Engineer: The target is Nodulation protein W from Steroidobacter, with this sequence: MTTQSRETPEQMSGRNEIVYVVNDNPETRATICCYLEGAGLDTRACGSAAECLNESAATPPCCAILDIELPDMSGLDLQLELAALGVPIVFVTAYSEVTAIVRALKAGAVDLLQPPLSRDNVLVAVNAALDQYRRRRHAQVTLVEVRNRRARLTPRERQVMRLLVNGMMNKQIALDLGISEVTVQIHRGRIMDKMRARSFAHLVRMAQTLESSLDWEEFS

The starting minibinder is: MSEELAEALREFAEAVDGEDAEPKFRALANLLKVAYFLFRRGGDPDEVIERIVREASPAFGLSEREREIFRRILREYAEEYERVRRRRRRRRR

Predicted structure:
Amino acid sequence: MTTQSRETPEQMSGRNEIVYVVNDNPETRATICCYLEGAGLDTRACGSAAECLNESAATPPCCAILDIELPDMSGLDLQLELAALGVPIVFVTAYSEVTAIVRALKAGAVDLLQPPLSRDNVLVAVNAALDQYRRRRHAQVTLVEVRNRRARLTPRERQVMRLLVNGMMNKQIALDLGISEVTVQIHRGRIMDKMRARSFAHLVRMAQTLESSLDWEEFS
Amino acid sequence: MSEELAEALREFAEAVDGEDAEPKFRALANLLKVAYFLFRRGGDPDEVIERIVREASPAFGLSEREREIFRRILREYAEEYERVRRRRRRRRR
């Protein structure tokens, strides 16, 4: 009767996604965790920034709901640490300090919640953060795929692709590389095939994905 | 919501077209919540507005046009708050 795992691990766990709840007040932590777990989300409760960072090393968060004031460091400083790991943030704050709030938003905070917390407000904010996490994860997988496709291009094909996505026409590319327009057209076809581009616009978007991810060290 | 506020919001939406639109809308939504909270606690509206604009402009790279629309949104929001504060406006019909 047992042993038959029909559903994928993602469907069965549905909760590989872990929400960190970082708040030094035990009642607030318990309330937030209760709301989230009641909605079927897995949680990790931390009473301090240090506890959060230590736990996150072994079990990466999918998002975190933080108090802006924590006993051992500012929640803004914790946000910066978690942002380096790609973790979306929801803050709990009394909205009393404009500078801190703007810093939180600039650093990418998904939402800000004012106590007293309601179940609906917590769930809306956390689900938005999880949606952002999922979009980032999908984009990272997509980037890996595009990068692998680019790796299959020959050096000449990479040169042609670069000029193509910068808006050069076949004649211009041919002149720039010292080859015929027929040869350029052959390279364009091979580029479209190897990159699996559905259109020129799609090819440009893939190039933009690569460019945004490429470190300046490749050219600088 | 006043017509002036609605118009300013539409102008902001038109001004922030492009890849940076989403972060700017998210910032606007949250900073309006902050402004409302500060107005309710007795903050001087002009001072609150200028503090928010001063902080948000560089943080989100607001163009000069975007900054002026953002300021106007906050100003219209403050005027709407004052209108509603303790004296409700009677509506005809």
């Amino acid at each position: 009767m047992t042993t038959q795992s029909r559903e994928t691990p993602e469907q069965m766990s549905g909760r590989n996604e872990i929400v960190y709840v970082v708040n030094d007040n035990p009642e607030t932590r318990a309330t937030i965790c209760c709301y989230l777990e009641g909605a079927g989300l897995d949680t990790r409760a931390c009473g301090s920034a240090a506890e959060c960072l230590n736990e996150s090393a072994a079990t990466p968060p999918c998002c975190a709901i933080l108090d802006i004031e924590l006993p051992d460091m500012s929640g803004l400083d914790l946000q910066l640490e978690l942002a380096a790991l790609g973790v979306p943030i929801v803050f709990v704050t009394a909205y009393s300090e404009v500078t801190a709030i703007v810093r939180a938003l600039k650093a990418g905070a998904v939402d800000l919640l004012q106590p007293p917390l309601s179940r609906d407000n917590v769930l809306v904010a956390v689900n938005a953060a999880l949606d952002q996490y999922r979009r980032r994860r999908h984009a990272q997988v997509t980037l890996v795929e595009v990068r692998n496709r680019r790796a299959r291009l020959t050096p000449r094909e990479r040169q042609v692709m670069r000029l193509l996505v910068n808006g050069m026409m076949n004649k211009q590319i041919a002149l720039d590389l010292g080859i015929s327009e027929v040869t350029v057209q052959i390279h364009r076809g091979r580029i479209m095939d190897k990159m699996r581009a559905r259109s020129f616009a799609h090819l440009v978007r893939m190039a933009q994905t690569l460019e945004s991810s490429l470190d300046w060290e490749e050219f600088s | 919501m006043s017509e002036e506020l609605a118009e300013a919001l539409r102008e902001f939406a038109e001004a922030v077209d492009g890849e940076d639109a989403e972060p700017k809308f998210r910032a606007l939504a949250n900073l309006l919540k902050v402004a409302y909270f500060l107005f309710r606690r007795g903050g001087d509206p002009d001072e609150v507005i200028e503090r928010i604009v001063r902080e948000a402009s560089p943080a989100f790279g607001l163009s000069e046009r975007e900054r002026e629309i953002f300021r106007r949104i906050l100003r219209e929001y403050a005027e709407e708050y004052e209108r509603v504060r303790r004296r409700r406006r009677r509506r005809r019909r």

Analyst: Every structure and binding outcome here is a computed prediction, and none is a measurement.

Engineer: What does Arg26Leu/Lys33Ala/Val34Ala do to the binder?

Analyst: It is predicted to be highly damaging, with no reliable binding arrangement. In the baseline, Lys33 forms a salt bridge with the target's Asp111 and a hydrogen bond to its Leu112 backbone. Val34 rests against target Tyr95 and Ile101, while Arg26 only grazes Ala109 and Val110. The alanines remove charge and hydrophobic bulk together, so no single mutation can be blamed.

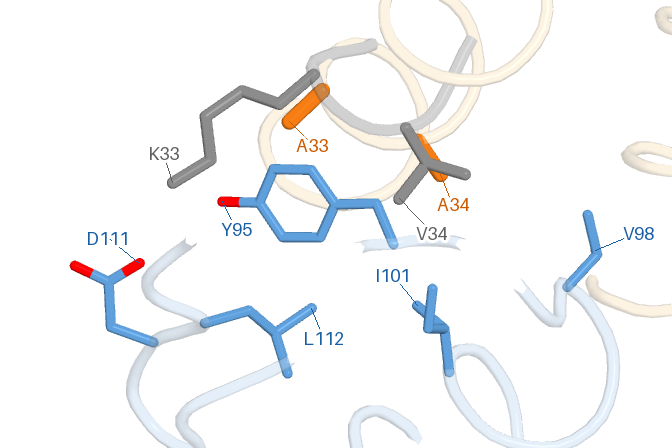
Lys33Ala and Val34Ala are overlaid on the baseline pose near target Tyr95, Ile101 and Asp111, with old side chains gray, new ones orange and target residues blue. These views use one predicted model apiece and draw its polar contacts as dashes; the text follows the consensus of the predictions, so the two can differ.

Engineer: How about Phe60Leu?

Analyst: Predicted binding is much weaker, and the placement becomes uncertain. Phe60, on the binder's third helix, lies against the target's Leu105 and Lys106. Leucine is also hydrophobic, but probably cannot cover that surface as a broad, flat ring does.

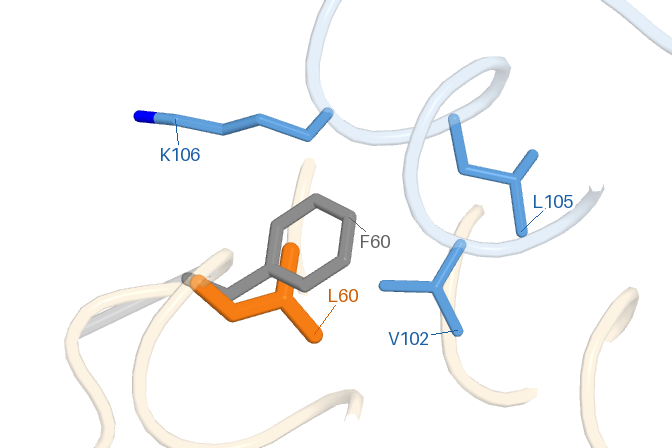
Phe60Leu is superimposed on the baseline pose beside target Val102, Leu105 and Lys106.

Engineer: And Lys33Tyr?

Analyst: That is predicted to diminish binding sharply, leaving no dependable model of the complex. Tyrosine can donate a hydrogen bond, but has no positive charge to pair with the target's Asp111. This suggests that the salt bridge helps anchor the binder's second helix.

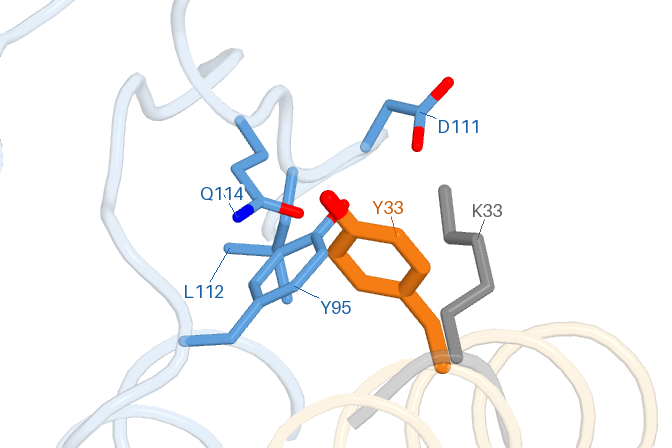
Lys33Tyr is overlaid on the baseline pose near target Asp111 and Leu112.

Engineer: What happens with Phe60Met?

Analyst: The candidate is predicted to bind far worse, and its position is unresolved. Methionine is long and nonpolar, but flexible. The target's Leu105 and Lys106 may need the ring's rigid shape as well as its hydrophobicity.

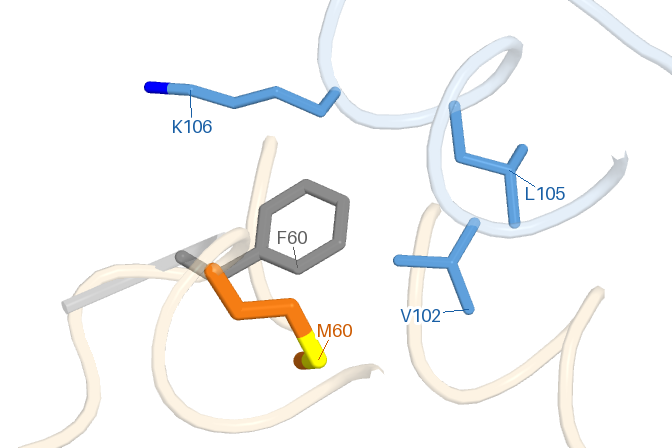
Phe60Met is shown on the baseline pose with target Val102, Leu105 and Lys106.

Engineer: What about Asn30Tyr/Arg40Ser/Phe60Tyr?

Analyst: Together they are predicted to be very damaging, with no trustworthy docking. Asn30 fits against the target's Leu105 and Leu112, where tyrosine may be too bulky. Tyr60 keeps a ring but adds a hydroxyl at a largely nonpolar contact, and Arg40 only brushes target Gln114 to begin with. Their effects cannot be separated.

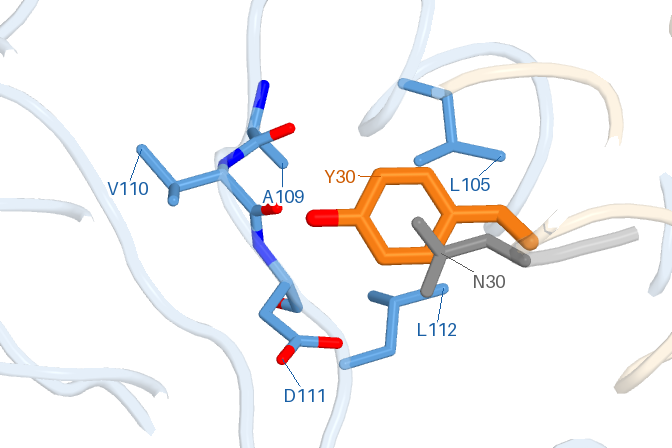
Asn30Tyr is laid onto the baseline pose near target Leu105 and Leu112.

Engineer: How does Phe60Arg fare?

Analyst: It is predicted to bind much more weakly and finds no convincing placement. A positive charge replaces the ring beside the target's hydrophobic Leu105 and positive Lys106, which plausibly suits neither.

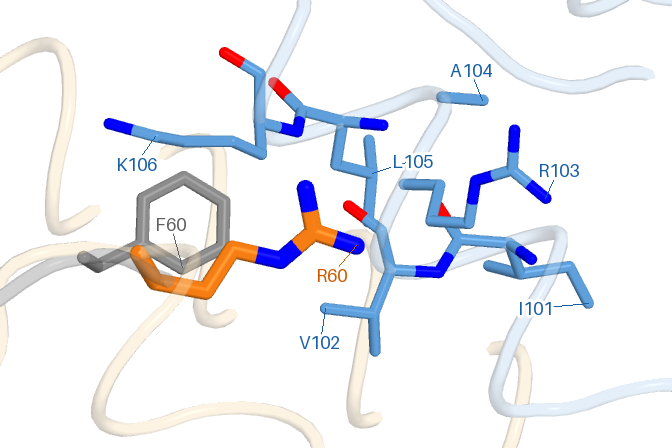
Phe60Arg is overlaid on the baseline pose near target Leu105 and Lys106.

Engineer: What comes of Ala27Glu/Leu31Asp/Arg40Met?

Analyst: The set is predicted to diminish binding severely, and the complex is poorly defined. Binder Leu31 sits against the target's Leu105, which Ala27 just reaches. Two carboxylates beside that leucine would be costly to shield from water. That is a likely cause, though the loss of Arg40 comes along with it.

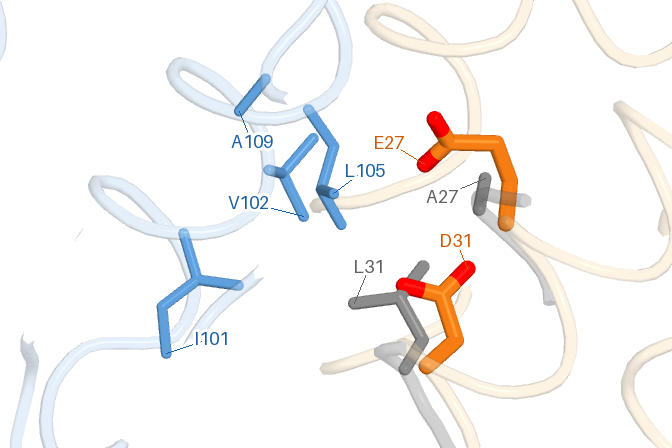
Leu31Asp and Ala27Glu are superimposed on the baseline pose around target Leu105.

Engineer: And Arg26Met/Asn30Leu/Phe60Val?

Analyst: This one is predicted to bind worse, again without a clear arrangement. Valine offers the target's Leu105 and Lys106 much less surface than phenylalanine, while binder positions 26 and 30 lose polar groups. Any of these could contribute. The starting design remains the baseline.

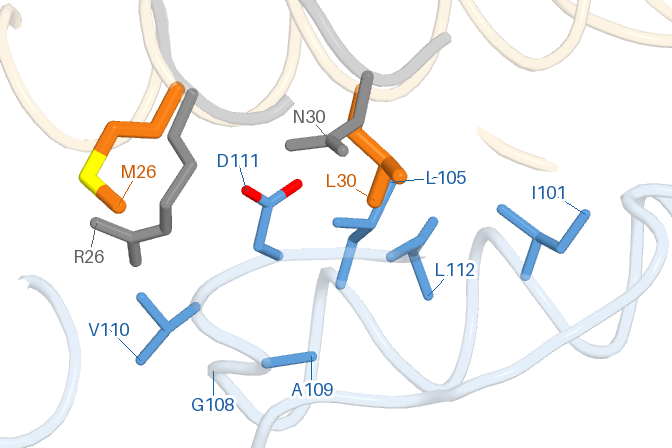
Asn30Leu and Arg26Met are overlaid on the baseline pose near target Leu105, Val110 and Leu112.

Engineer: What does Leu9Ile/Pro23Glu/Ala59Val give?

Analyst: It is predicted to bind better and becomes the baseline. Pro23 has no lasting target contact, whereas Glu23 lies against the target's Lys106 and forms a salt bridge with it. Ala59 touches that lysine and hydrogen-bonds to it through the backbone. Val59 lacks that bond but contacts both Lys106 and target Val102, which binder Glu55 stops touching. Position 9 stays off the interface. The charge pair and added nonpolar surface could both help, but neither is isolated.

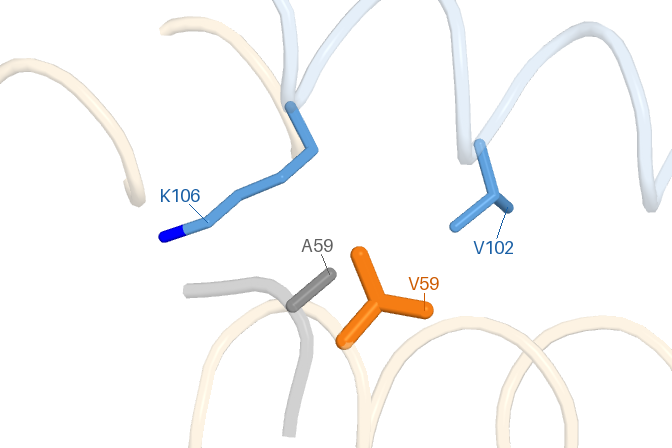
Ala59Val is shown beside target Val102 and Lys106.

Engineer: On that baseline, what about Arg26His?

Analyst: It is predicted to boost binding, so it is carried forward too. Arg26 by now hydrogen-bonds to the target's Ala109 backbone and leans on Val110, and histidine does the same. Elsewhere, binder Arg51 gains a hydrogen bond to the target's Ser96 backbone. The local contacts don't explain the gain, though a shorter, less flexible side chain may cost less to hold in place.

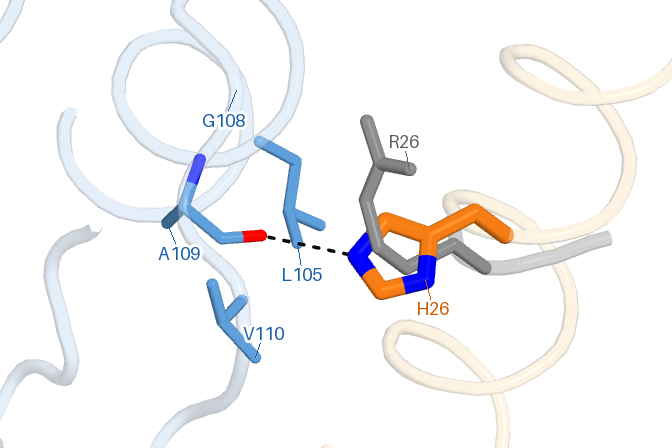
Arg26His is shown next to target Ala109 and Val110.

Engineer: What does Asn30Leu do alone?

Analyst: It is predicted to be strongly damaging. Asn30 contacts the target's Leu105 and Leu112, while Leu30 meets Leu105 and Lys106 as the binder shifts. New contacts appear, including a salt bridge from binder Arg40 to target Asp111, but Glu23 loses Lys106 and His26 loses its bond to Ala109. Despite the hydrophobic neighbors, leucine seems to fit poorly in the original arrangement.

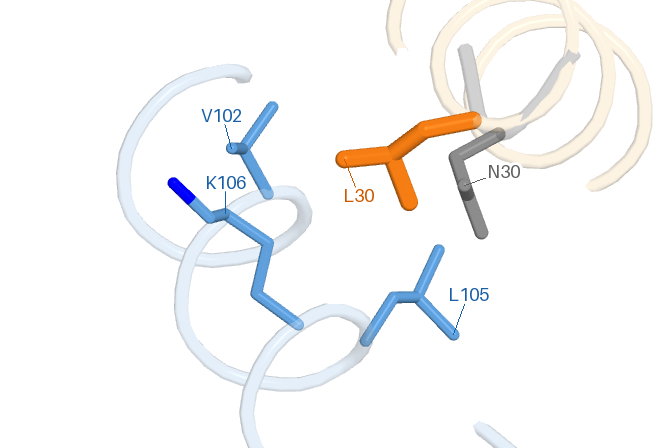
Asn30Leu is shown near target Leu105 and Lys106, with the old binder laid onto the new pose.

Engineer: And Asn30Leu/Phe39Trp/Val59Glu?

Analyst: Binding is predicted to be far worse. The binder shifts, with Leu30 again against the target's Leu105 and Lys106. Glu59 trades valine's nonpolar contacts for a salt bridge to Lys106, but the Glu23 bridge and His26 hydrogen bond disappear. Position 39 stays clear of the target. The new charge pair apparently cannot make up for the disruption.

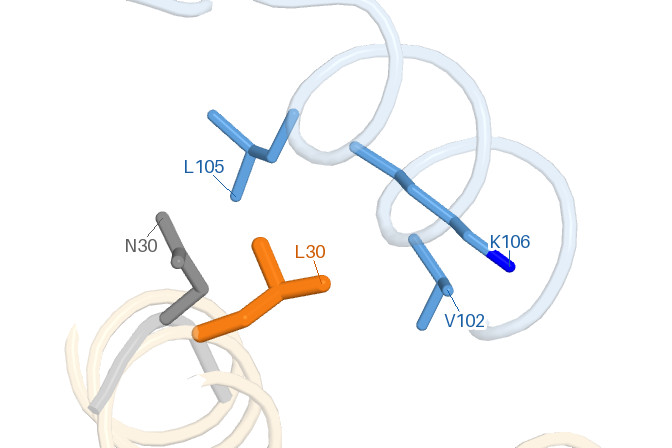
Asn30Leu appears beside target Val102, Leu105 and Lys106, with the old binder aligned to the new pose.

Engineer: What about Asn30Leu/Val59Glu/Ile69Ala?

Analyst: This candidate is predicted to bind much more weakly. It also moves, pairing Glu59 with the target's Lys106 and giving up the same Glu23 and His26 interactions. Position 69, on the fourth helix, has no steady target contact either way. Asn30Leu alone produces such a shift, so it may be responsible here.

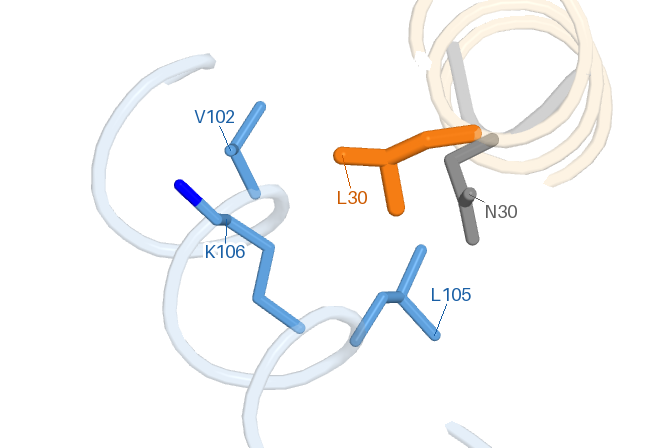
Asn30Leu is drawn near target Leu105 and Lys106, with the old binder superimposed on the new pose.

Engineer: How does Asn30Leu/Phe37Gly/Val59Glu compare?

Analyst: It is predicted to diminish binding greatly, although the binder stays in place. Leu30 touches the target's Leu105 and Asp111, and Glu59 touches Val102 with no salt bridge. Phe37 rests against target Tyr95 and Gln114, which glycine hardly reaches, and glycine also tends to destabilize helices. Binder Lys33 regains its bond to the target's Leu112 backbone, while Arg51 loses its bond to Ser96. The ring's own share of the loss is unclear.

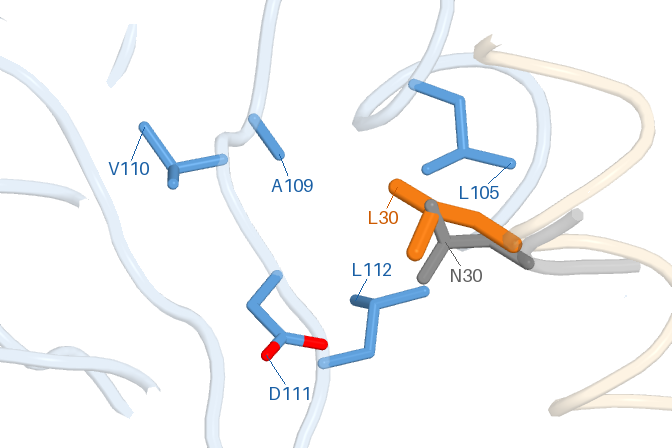
Asn30Leu is shown among target Leu105, Asp111 and Leu112.

Engineer: What about Glu4Ala/Arg41Lys/Glu64Arg?

Analyst: These are predicted to be tolerated, with binding about unchanged, and the baseline stays. None of the positions holds a steady target contact before or after, which probably explains the indifference. Binder His26 adds a hydrogen bond to the target's Val110 backbone without evident benefit.

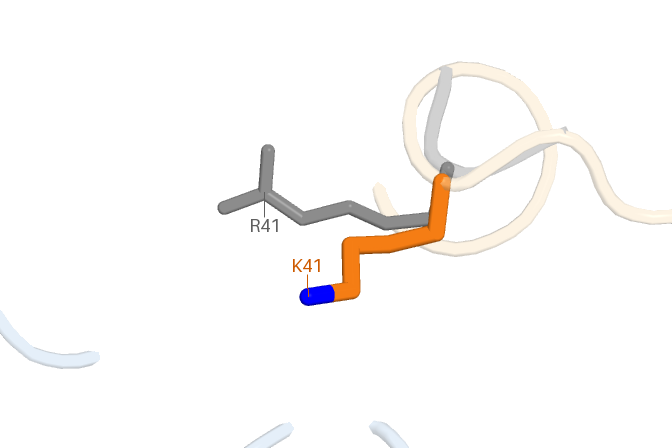
Arg41Lys is shown with no target residue close enough to draw.

Engineer: And Val59Glu by itself?

Analyst: It is predicted to be very damaging, and no reliable arrangement emerges. Val59 lies against the target's Val102 and Lys106. Glutamate might seem a natural partner for the lysine, but binder Glu23 already fills that role, and the mutation puts a charge beside hydrophobic Val102. Nonpolar contact appears more valuable here.

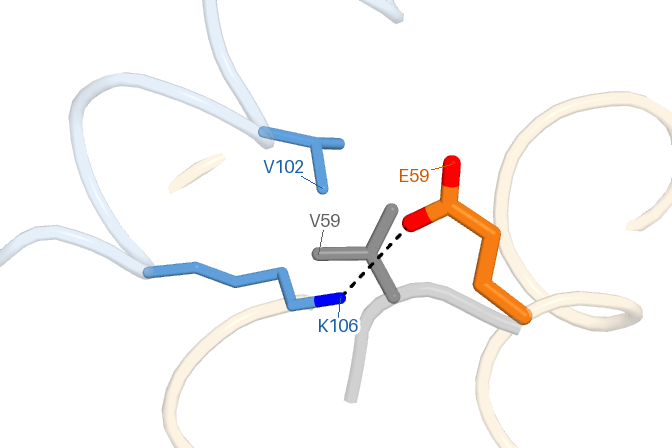
Val59Glu is shown beside target Val102 and Lys106.

Engineer: What does Val34Met/Phe37Tyr/Val59Ile do?

Analyst: The candidate is predicted to bind far worse. Met34 keeps the target's Tyr95 and Ile101 and adds Val98. Tyr37 keeps Tyr95 and Gln114 and adds Ala94, while Ile59 retains valine's partners. Binder His26 and Lys33 gain bonds to the target backbone, and Arg51 loses one. These contacts don't account for so large a drop, though the bigger side chains may crowd the interface.

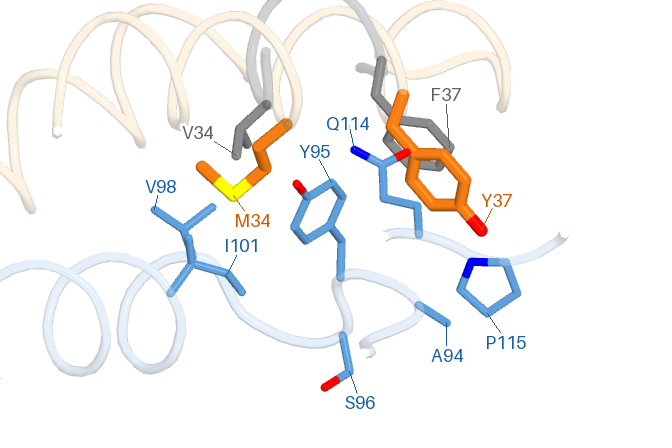
Phe37Tyr and Val34Met are shown near target Ala94, Tyr95, Val98, Ile101 and Gln114.

Engineer: Which design comes out best overall?

Analyst: The one carrying Leu9Ile/Pro23Glu/Arg26His/Ala59Val, which has a confidently modelled interface and is predicted to bind far better than the start: MSEELAEAIREFAEAVDGEDAEEKFHALANLLKVAYFLFRRGGDPDEVIERIVREASPVFGLSEREREIFRRILREYAEEYERVRRRRRRRRR

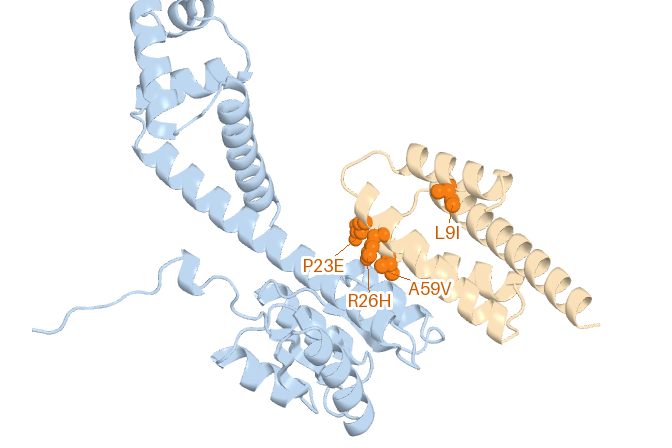
The final complex shows the target in pale blue and the binder in pale orange, with side chains that differ from the start as orange spheres.

Engineer: So what does this target want from a binder?

Analyst: The predictions favor closely fitted nonpolar side chains along the target's Ile101, Val102, Leu105 and Lys106. That means phenylalanine at binder position 60 and valine at 59, with Leu31 and Val34 alongside and Phe37 against target Tyr95, though those last three are only changed in combinations.

Around them, the predictions favor Lys33 facing the target's Asp111, small polar Asn30 by its Leu105 and Leu112, and His26 bonded to its Ala109 backbone. The best design also pairs Glu23 with target Lys106, and holds target Ser96, Val98 and Thr99 through Arg51 and Glu55.

They argue against replacing the ring at 60 or the charge at 33, against leucine at 30, and against charges on the hydrophobic patch, including glutamate at 59. Extra bulk and extra contacts do not by themselves improve predicted binding.